Nanobody variants against a bacterial HesB/YadR/YfhF-family protein

The surface this nanobody covers on its target, a bacterial HesB/YadR/YfhF-family protein, spans one face of a helix, neighbouring strands and a short loop. It mixes hydrophobic side chains with polar and charged ones.

Target sequence: MIITDEAKKILEEAFVSNDCDCLKATLQKSCCGTSLVFYLGKLEDGDEPVSINGISVLMEDDVRKRAESVTITVENGELAIHDDASSGCC

Starting nanobody: EVQLLESGGGEVQPGGSLRLSCAASGFTDGYSYSSWYRQAPGKQREWVSYILQSGTTAYAESVKGRFTISRDNAKNTLYLQMSSLRAEDTAVYYCAKFGVPLELYSGGRLPAVWGQGTLVTVKP

This is the structural model for those sequences.
Amino acid sequence: MIITDEAKKILEEAFVSNDCDCLKATLQKSCCGTSLVFYLGKLEDGDEPVSINGISVLMEDDVRKRAESVTITVENGELAIHDDASSGCC
Amino acid sequence: EVQLLESGGGEVQPGGSLRLSCAASGFTDGYSYSSWYRQAPGKQREWVSYILQSGTTAYAESVKGRFTISRDNAKNTLYLQMSSLRAEDTAVYYCAKFGVPLELYSGGRLPAVWGQGTLVTVKP
Repeated sequence: MIITDEAKKILEEAFVSNDCDCLKATLQKSCCGTSLVFYLGKLEDGDEPVSINGISVLMEDDVRKRAESVTITVENGELAIHDDASSGCC
Repeated sequence: EVQLLESGGGEVQPGGSLRLSCAASGFTDGYSYSSWYRQAPGKQREWVSYILQSGTTAYAESVKGRFTISRDNAKNTLYLQMSSLRAEDTAVYYCAKFGVPLELYSGGRLPAVWGQGTLVTVKP
């Protein structure tokens, strides 16, 4: 999983605006299979986040493997999530 | 509902300057950062600049050092100061406000509102 420096800055602003300190990654069913969804959230006692370019990301073990090909970046001035395993049919 | 209205476009000689304004009306909660985009005839819309709530700015390489983004929060207004204008800067300029939602998806688009645009023409 990669988070670019520019995407980090936008995410940090969103954390402040929403009183959050992490991303929480989950798998969600879509019309084309399973997609990763990232939620803005707060870490709690006992949470074991990973640090990606200084951003805390909370994920279960099965989600971590699925997220290995994910890049969070900025494209044409817009925060974007690329997932090589996503089908994108929806 | 948030509405954005651009103004300040017009015709200018190469090397000239213009200042664009983008007045926001309505409640802007849910929108985190503001941007300028432009679209030249026959081309795709391209990003020009954004400003974050913190005041952090970013610019496309083609405009870096010539354009300055700023805002006046009391007036709910976004600005683009353009200088050293060139023929390739001719385009319709749009302002936009983007949100970062609580849920982010692969391939998803950020919630956004767009202005109607203001034309900038740099005469050859």

All structures and outcomes here are computed from a structural model, so they are plausible but untested. Numbering runs sequentially along each chain, without an antibody scheme. Each design changes the reference, the best nanobody so far, in its binding loops, CDR1 to CDR3.

1. What do S34D in CDR1 and S106V in CDR3 do to the starting nanobody? Result: The design ranks better and becomes the reference. Ser106 only grazes the target, whereas Val106 rests against target Ile81 and Asp83. Position 34 makes no lasting contact either way. Added nonpolar packing is a plausible cause, though neither change is tested alone.

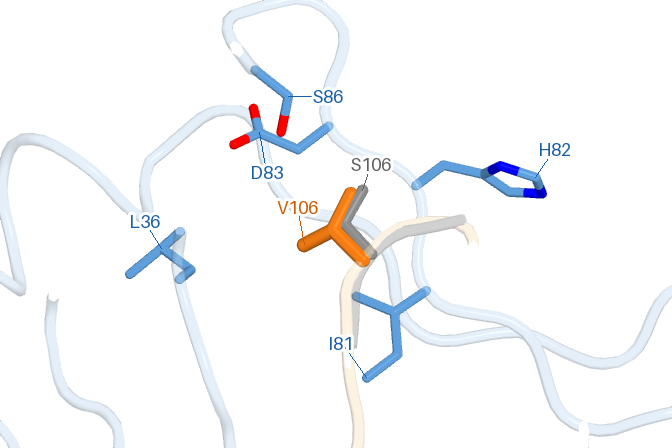
S106V near target Ile81 and Asp83, with the old side chain gray, the new one orange and target residues blue. These views use one predicted model apiece and draw its polar contacts as dashes; the text follows the consensus of the predictions, so the two can differ.

2. How does T56A in CDR2 fare with G99T in CDR3? Result: The predicted effect is positive, and both changes carry forward. Thr56 brushes target Lys9, but neither new residue holds a steady contact. Elsewhere, binder Gln53 gains a hydrogen bond to target Ser17, and binder Leu104 meets target Leu79, suggesting an indirect effect on loop shape.

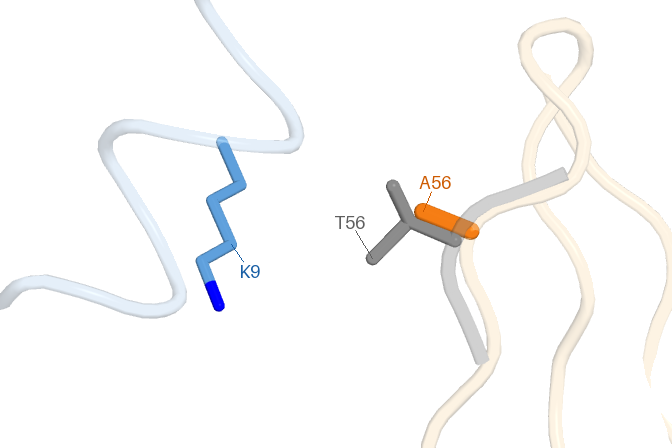
T56A beside target Lys9.

3. What follows from F98Y and G107I, both in CDR3? Result: The design ranks far worse. Either ring at 98 lies against target Glu78, but Ile107 loses glycine's backbone hydrogen bond with target Ile81. Some packing on target Asn76 and Leu79 also goes. A branched side chain may not fit where the backbones meet.

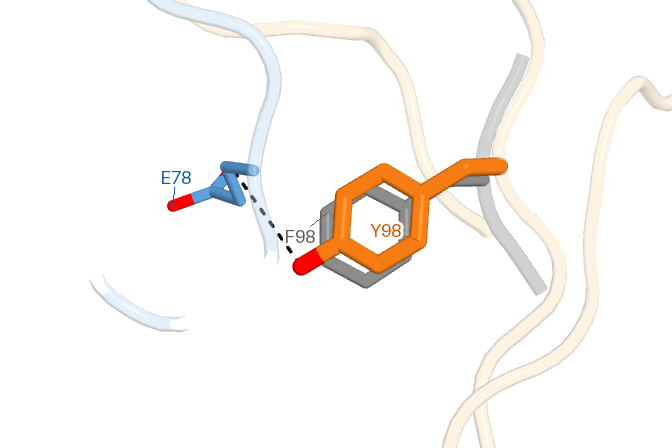
F98Y beside target Glu78.

4. What happens with Y50K in CDR2 and E103D in CDR3? Result: Predicted affinity falls sharply. In the reference, Tyr50 hydrogen-bonds to target Glu6 and covers Ile10, while Glu103 leans on target Tyr39. The variant cannot be placed reliably, so disruption of these contacts is only an inference.

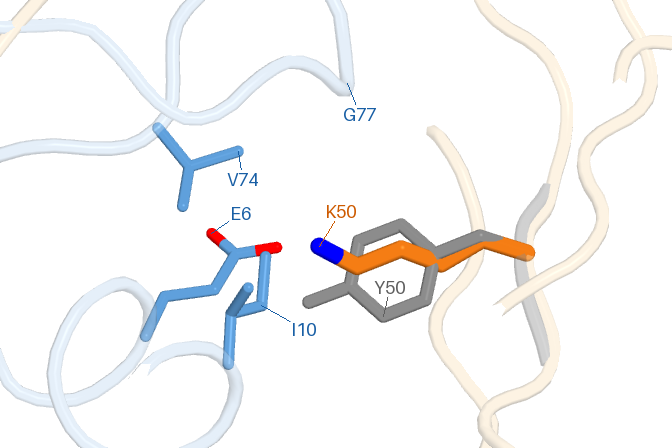
Y50K overlaid on the reference pose, near target Glu6 and Ile10.

5. How do Y50M in CDR2 and G107V in CDR3 compare with the reference? Result: They come out far behind in the prediction. Met50 touches target Ile10 and Gly77 but has no hydroxyl for Glu6. Val107, like isoleucine, gives up the backbone bond to target Ile81. Either loss could matter.

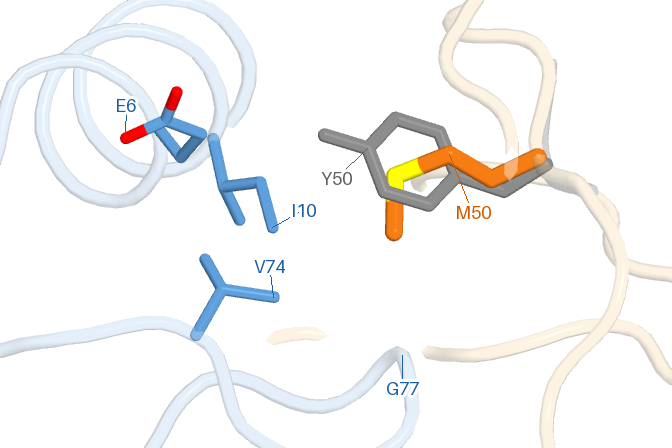
Y50M with target Glu6, Ile10 and Gly77.

6. What about Y33M in CDR1 with L102F in CDR3? Result: This design is expected to be a weaker binder. Met33 still touches target Ile10 but lacks tyrosine's hydrogen bond to the Gly77 backbone. Phe102 retains leucine's contacts with target Asn18 and Leu40. The missing bond may contribute, as may reduced packing on target Glu78 and Leu79.

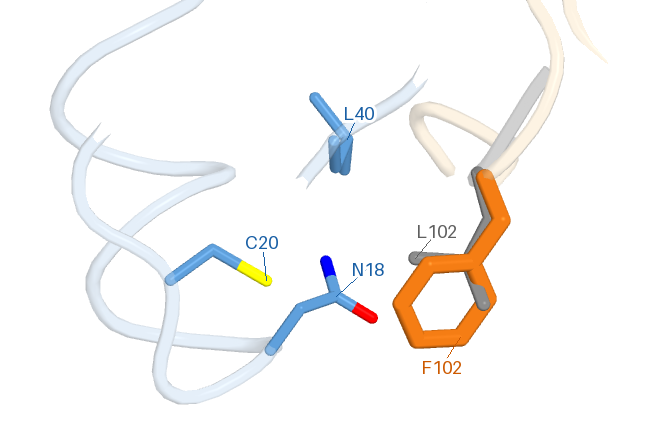
L102F with target Asn18, Cys20 and Leu40.

7. Where do L104Y and V106Y in CDR3 leave the design? Result: It ranks worse. Tyr104 keeps its backbone bond to target Phe38 but trades Leu40 and Leu79 for Ile81. Tyr106 adds packing and a backbone bond to target Leu36, yet binder Gly107 loses its bond to target Ile81. The larger rings may displace the loop.

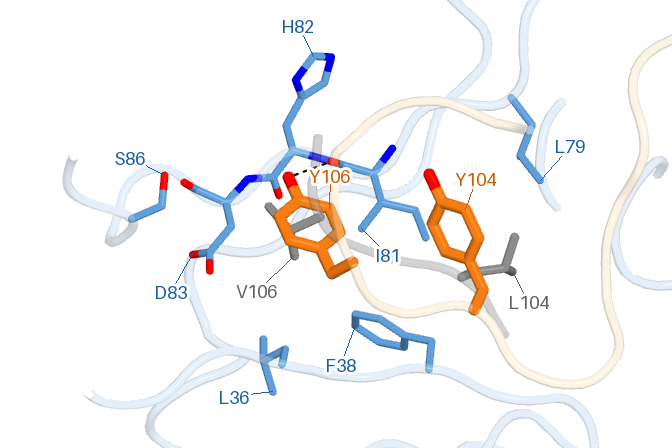
V106Y and L104Y among target Leu36, Phe38, Leu79 and Ile81.

8. What does Q53D in CDR2 do alone? Result: The prediction is essentially unchanged, and the reference stays. Asp53 loses glutamine's hydrogen bond to target Ser17 while its backbone still bonds to target Glu13. The Ser17 bond therefore seems dispensable.

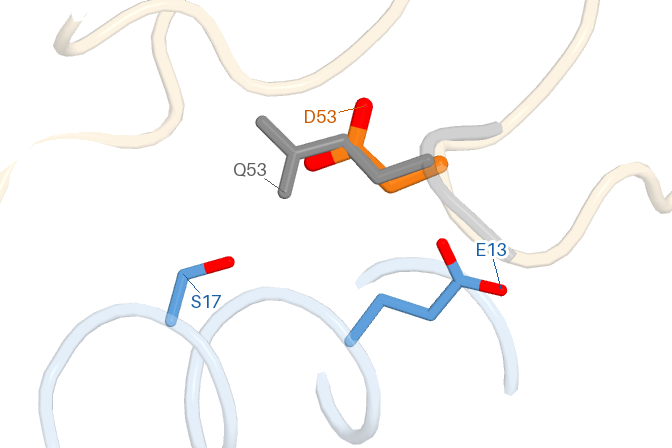
Q53D with target Glu13 and Ser17.

9. How does CDR3 respond to L104M and L110E? Result: The predicted effect is strongly negative. Both original leucines contact target Leu79, and the variant has no dependable pose. Placing a charge against that hydrophobic residue could be costly, though the share due to Met104 is unknown.

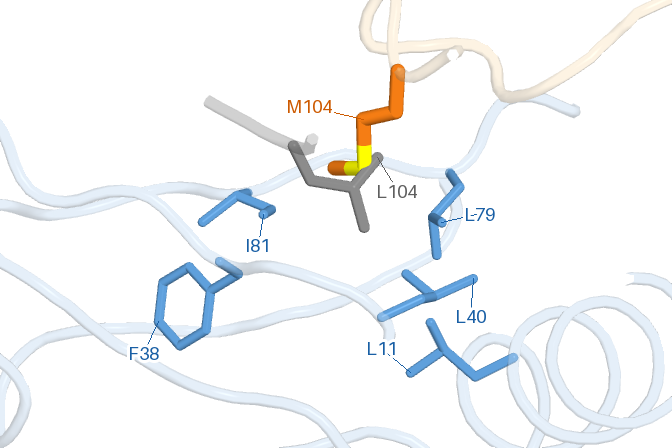
L104M overlaid on the reference pose, near target Phe38, Leu40 and Leu79.

10. What is the effect of E103M and L110A in CDR3? Result: The design ranks much worse. Met103 reaches target Val37 as well as Tyr39. Ala110, however, scarcely reaches target Glu78, losing leucine's backbone hydrogen bond to it and the packing on Glu78 and Leu79. Alanine is probably too small for this site.

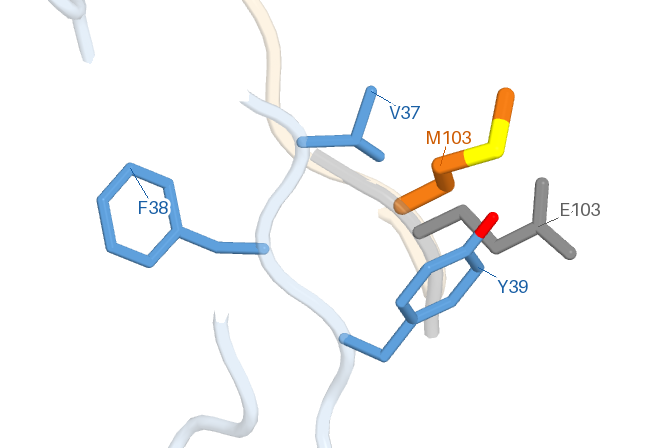
E103M with target Val37, Phe38 and Tyr39.

11. What if CDR3 takes Y105V and V106F? Result: A much weaker binder is expected. Val105 loses tyrosine's contact with target Val37. Phe106 extends to target Leu36 and Phe38, but the bond between binder Gly107 and target Ile81 disappears. Both designs with a ring at 106 lose this bond, which suggests crowding.

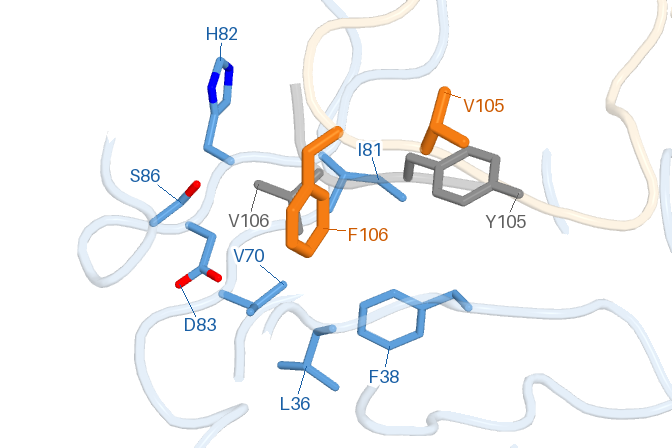
V106F and Y105V near target Leu36, Phe38, Ile81 and Asp83.

12. How do Y33R in CDR1 and L102D in CDR3 fare? Result: The pair comes out far behind in the prediction. Charges replace Tyr33, which contacts target Ile10 and Gly77, and Leu102, which contacts target Asn18 and Leu40. Without a trustworthy pose, contacts cannot show which change is responsible.

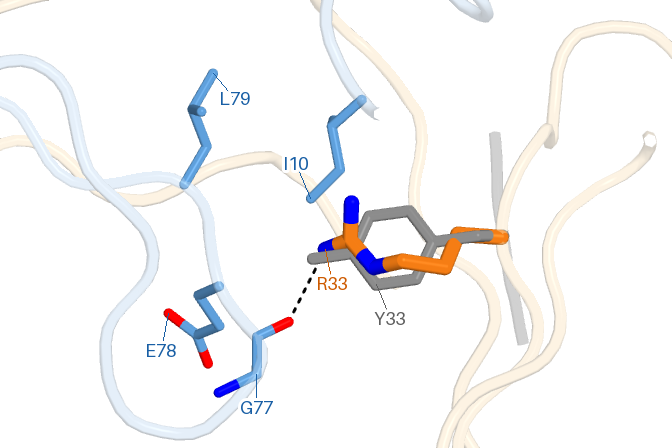
Y33R near target Ile10 and Gly77.

13. What comes of Y33A in CDR1 with F98L in CDR3? Result: Predicted affinity falls steeply. No reliable pose emerges. The changes remove rings that lie against target Ile10 and Glu78, along with the hydrogen bond to Gly77, so the smaller side chains may leave gaps.

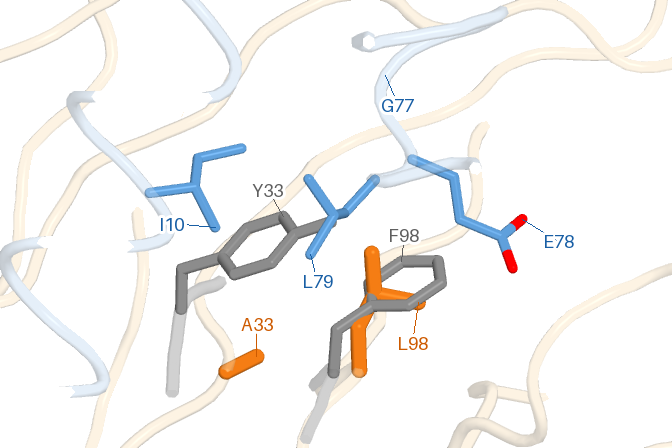
Y33A and F98L overlaid on the reference pose, near target Ile10, Gly77 and Glu78.

14. What does L110W in CDR3 do by itself? Result: It ranks far worse. Trp110 keeps target Leu79 and reaches Ile10 but loses leucine's hold on Glu78. Binder Tyr33, Val100 and Tyr105 all lose packing. The bulky indole appears to push other residues out of place.

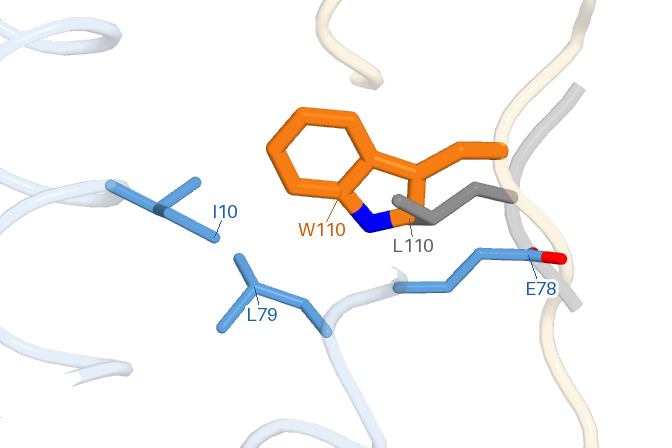
L110W with target Ile10, Glu78 and Leu79.

15. What does L102E in CDR3 do by itself? Result: Predicted affinity rises, and this design becomes the reference. Glu102 sheds leucine's packing on target Asn18 and Leu40 but keeps the backbone bond to Leu40. Binder Tyr31 now hydrogen-bonds to target Glu13 and lies against Glu13 and Ala14. These gains may outweigh the losses, which include packing on target Asn76 and the Ser17 bond. The contacts do not explain why Tyr31 engages.

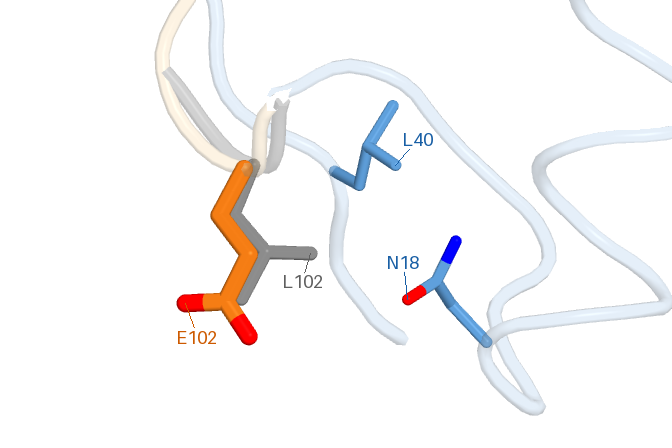
L102E with target Asn18 and Leu40.

16. How does S54Q in CDR2 compare? Result: It comes out behind in the prediction. Gln54 keeps the backbone bond to target Glu13 but replaces serine's side-chain hydrogen bond with packing. Although binder Tyr37, Tyr50 and Gln53 gain contacts, Tyr31 loses those with target Glu13 and Ala14. The longer side chain may compete with Tyr31 for room.

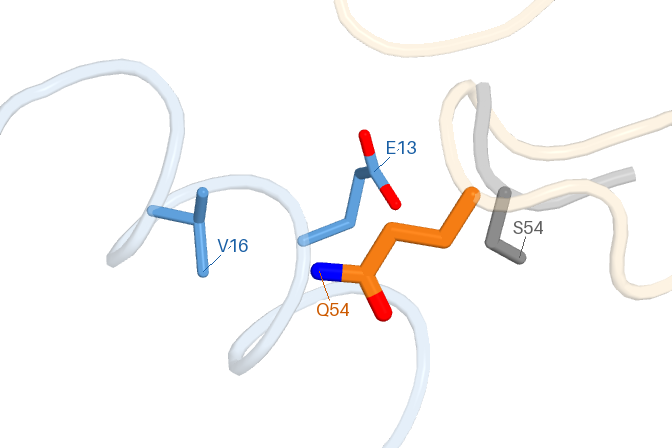
S54Q with target Glu13 and Val16.

The best overall is design 15, which carries S34D, T56A, G99T, L102E and S106V and ranks far better than the start.

Final sequence: EVQLLESGGGEVQPGGSLRLSCAASGFTDGYSYDSWYRQAPGKQREWVSYILQSGATAYAESVKGRFTISRDNAKNTLYLQMSSLRAEDTAVYYCAKFTVPEELYVGGRLPAVWGQGTLVTVKP

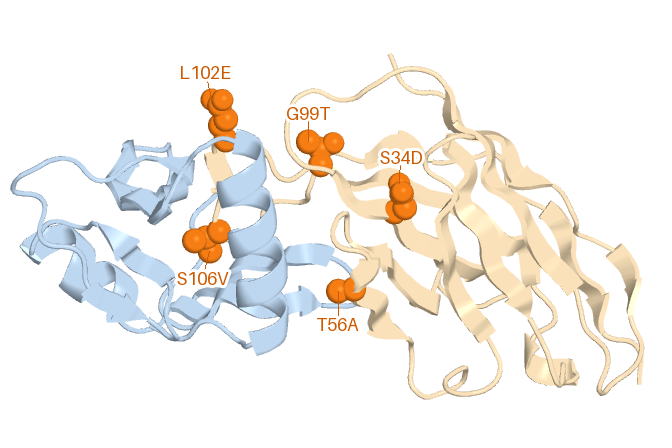
The final complex, with the target pale blue, the binder pale orange and changed side chains as orange spheres.

On this target, the predictions favor a CDR3 whose backbone at 102, 104 and 107 pairs with target Leu40, Phe38 and Ile81. Glycine suits 107, and 102 need not be hydrophobic. Moderate nonpolar side chains, binder Val100, Leu104, Val106 and Leu110, cover target Leu79 and Ile81. Binder Tyr105 rests on target Val37, while Phe98 and a salt bridge from Arg109 engage target Glu78.

Along the helix and loop, the predictions favor binder tyrosines at 31, 33 and 50, each combining packing with a hydrogen bond, and a small polar Ser54 beside target Glu13. They disfavor tryptophan at 110 and glutamine at 54. Paired changes also argue, less conclusively, against a small or charged residue at 110, branching at 107, rings at 106, and replacing Tyr33 or Tyr50.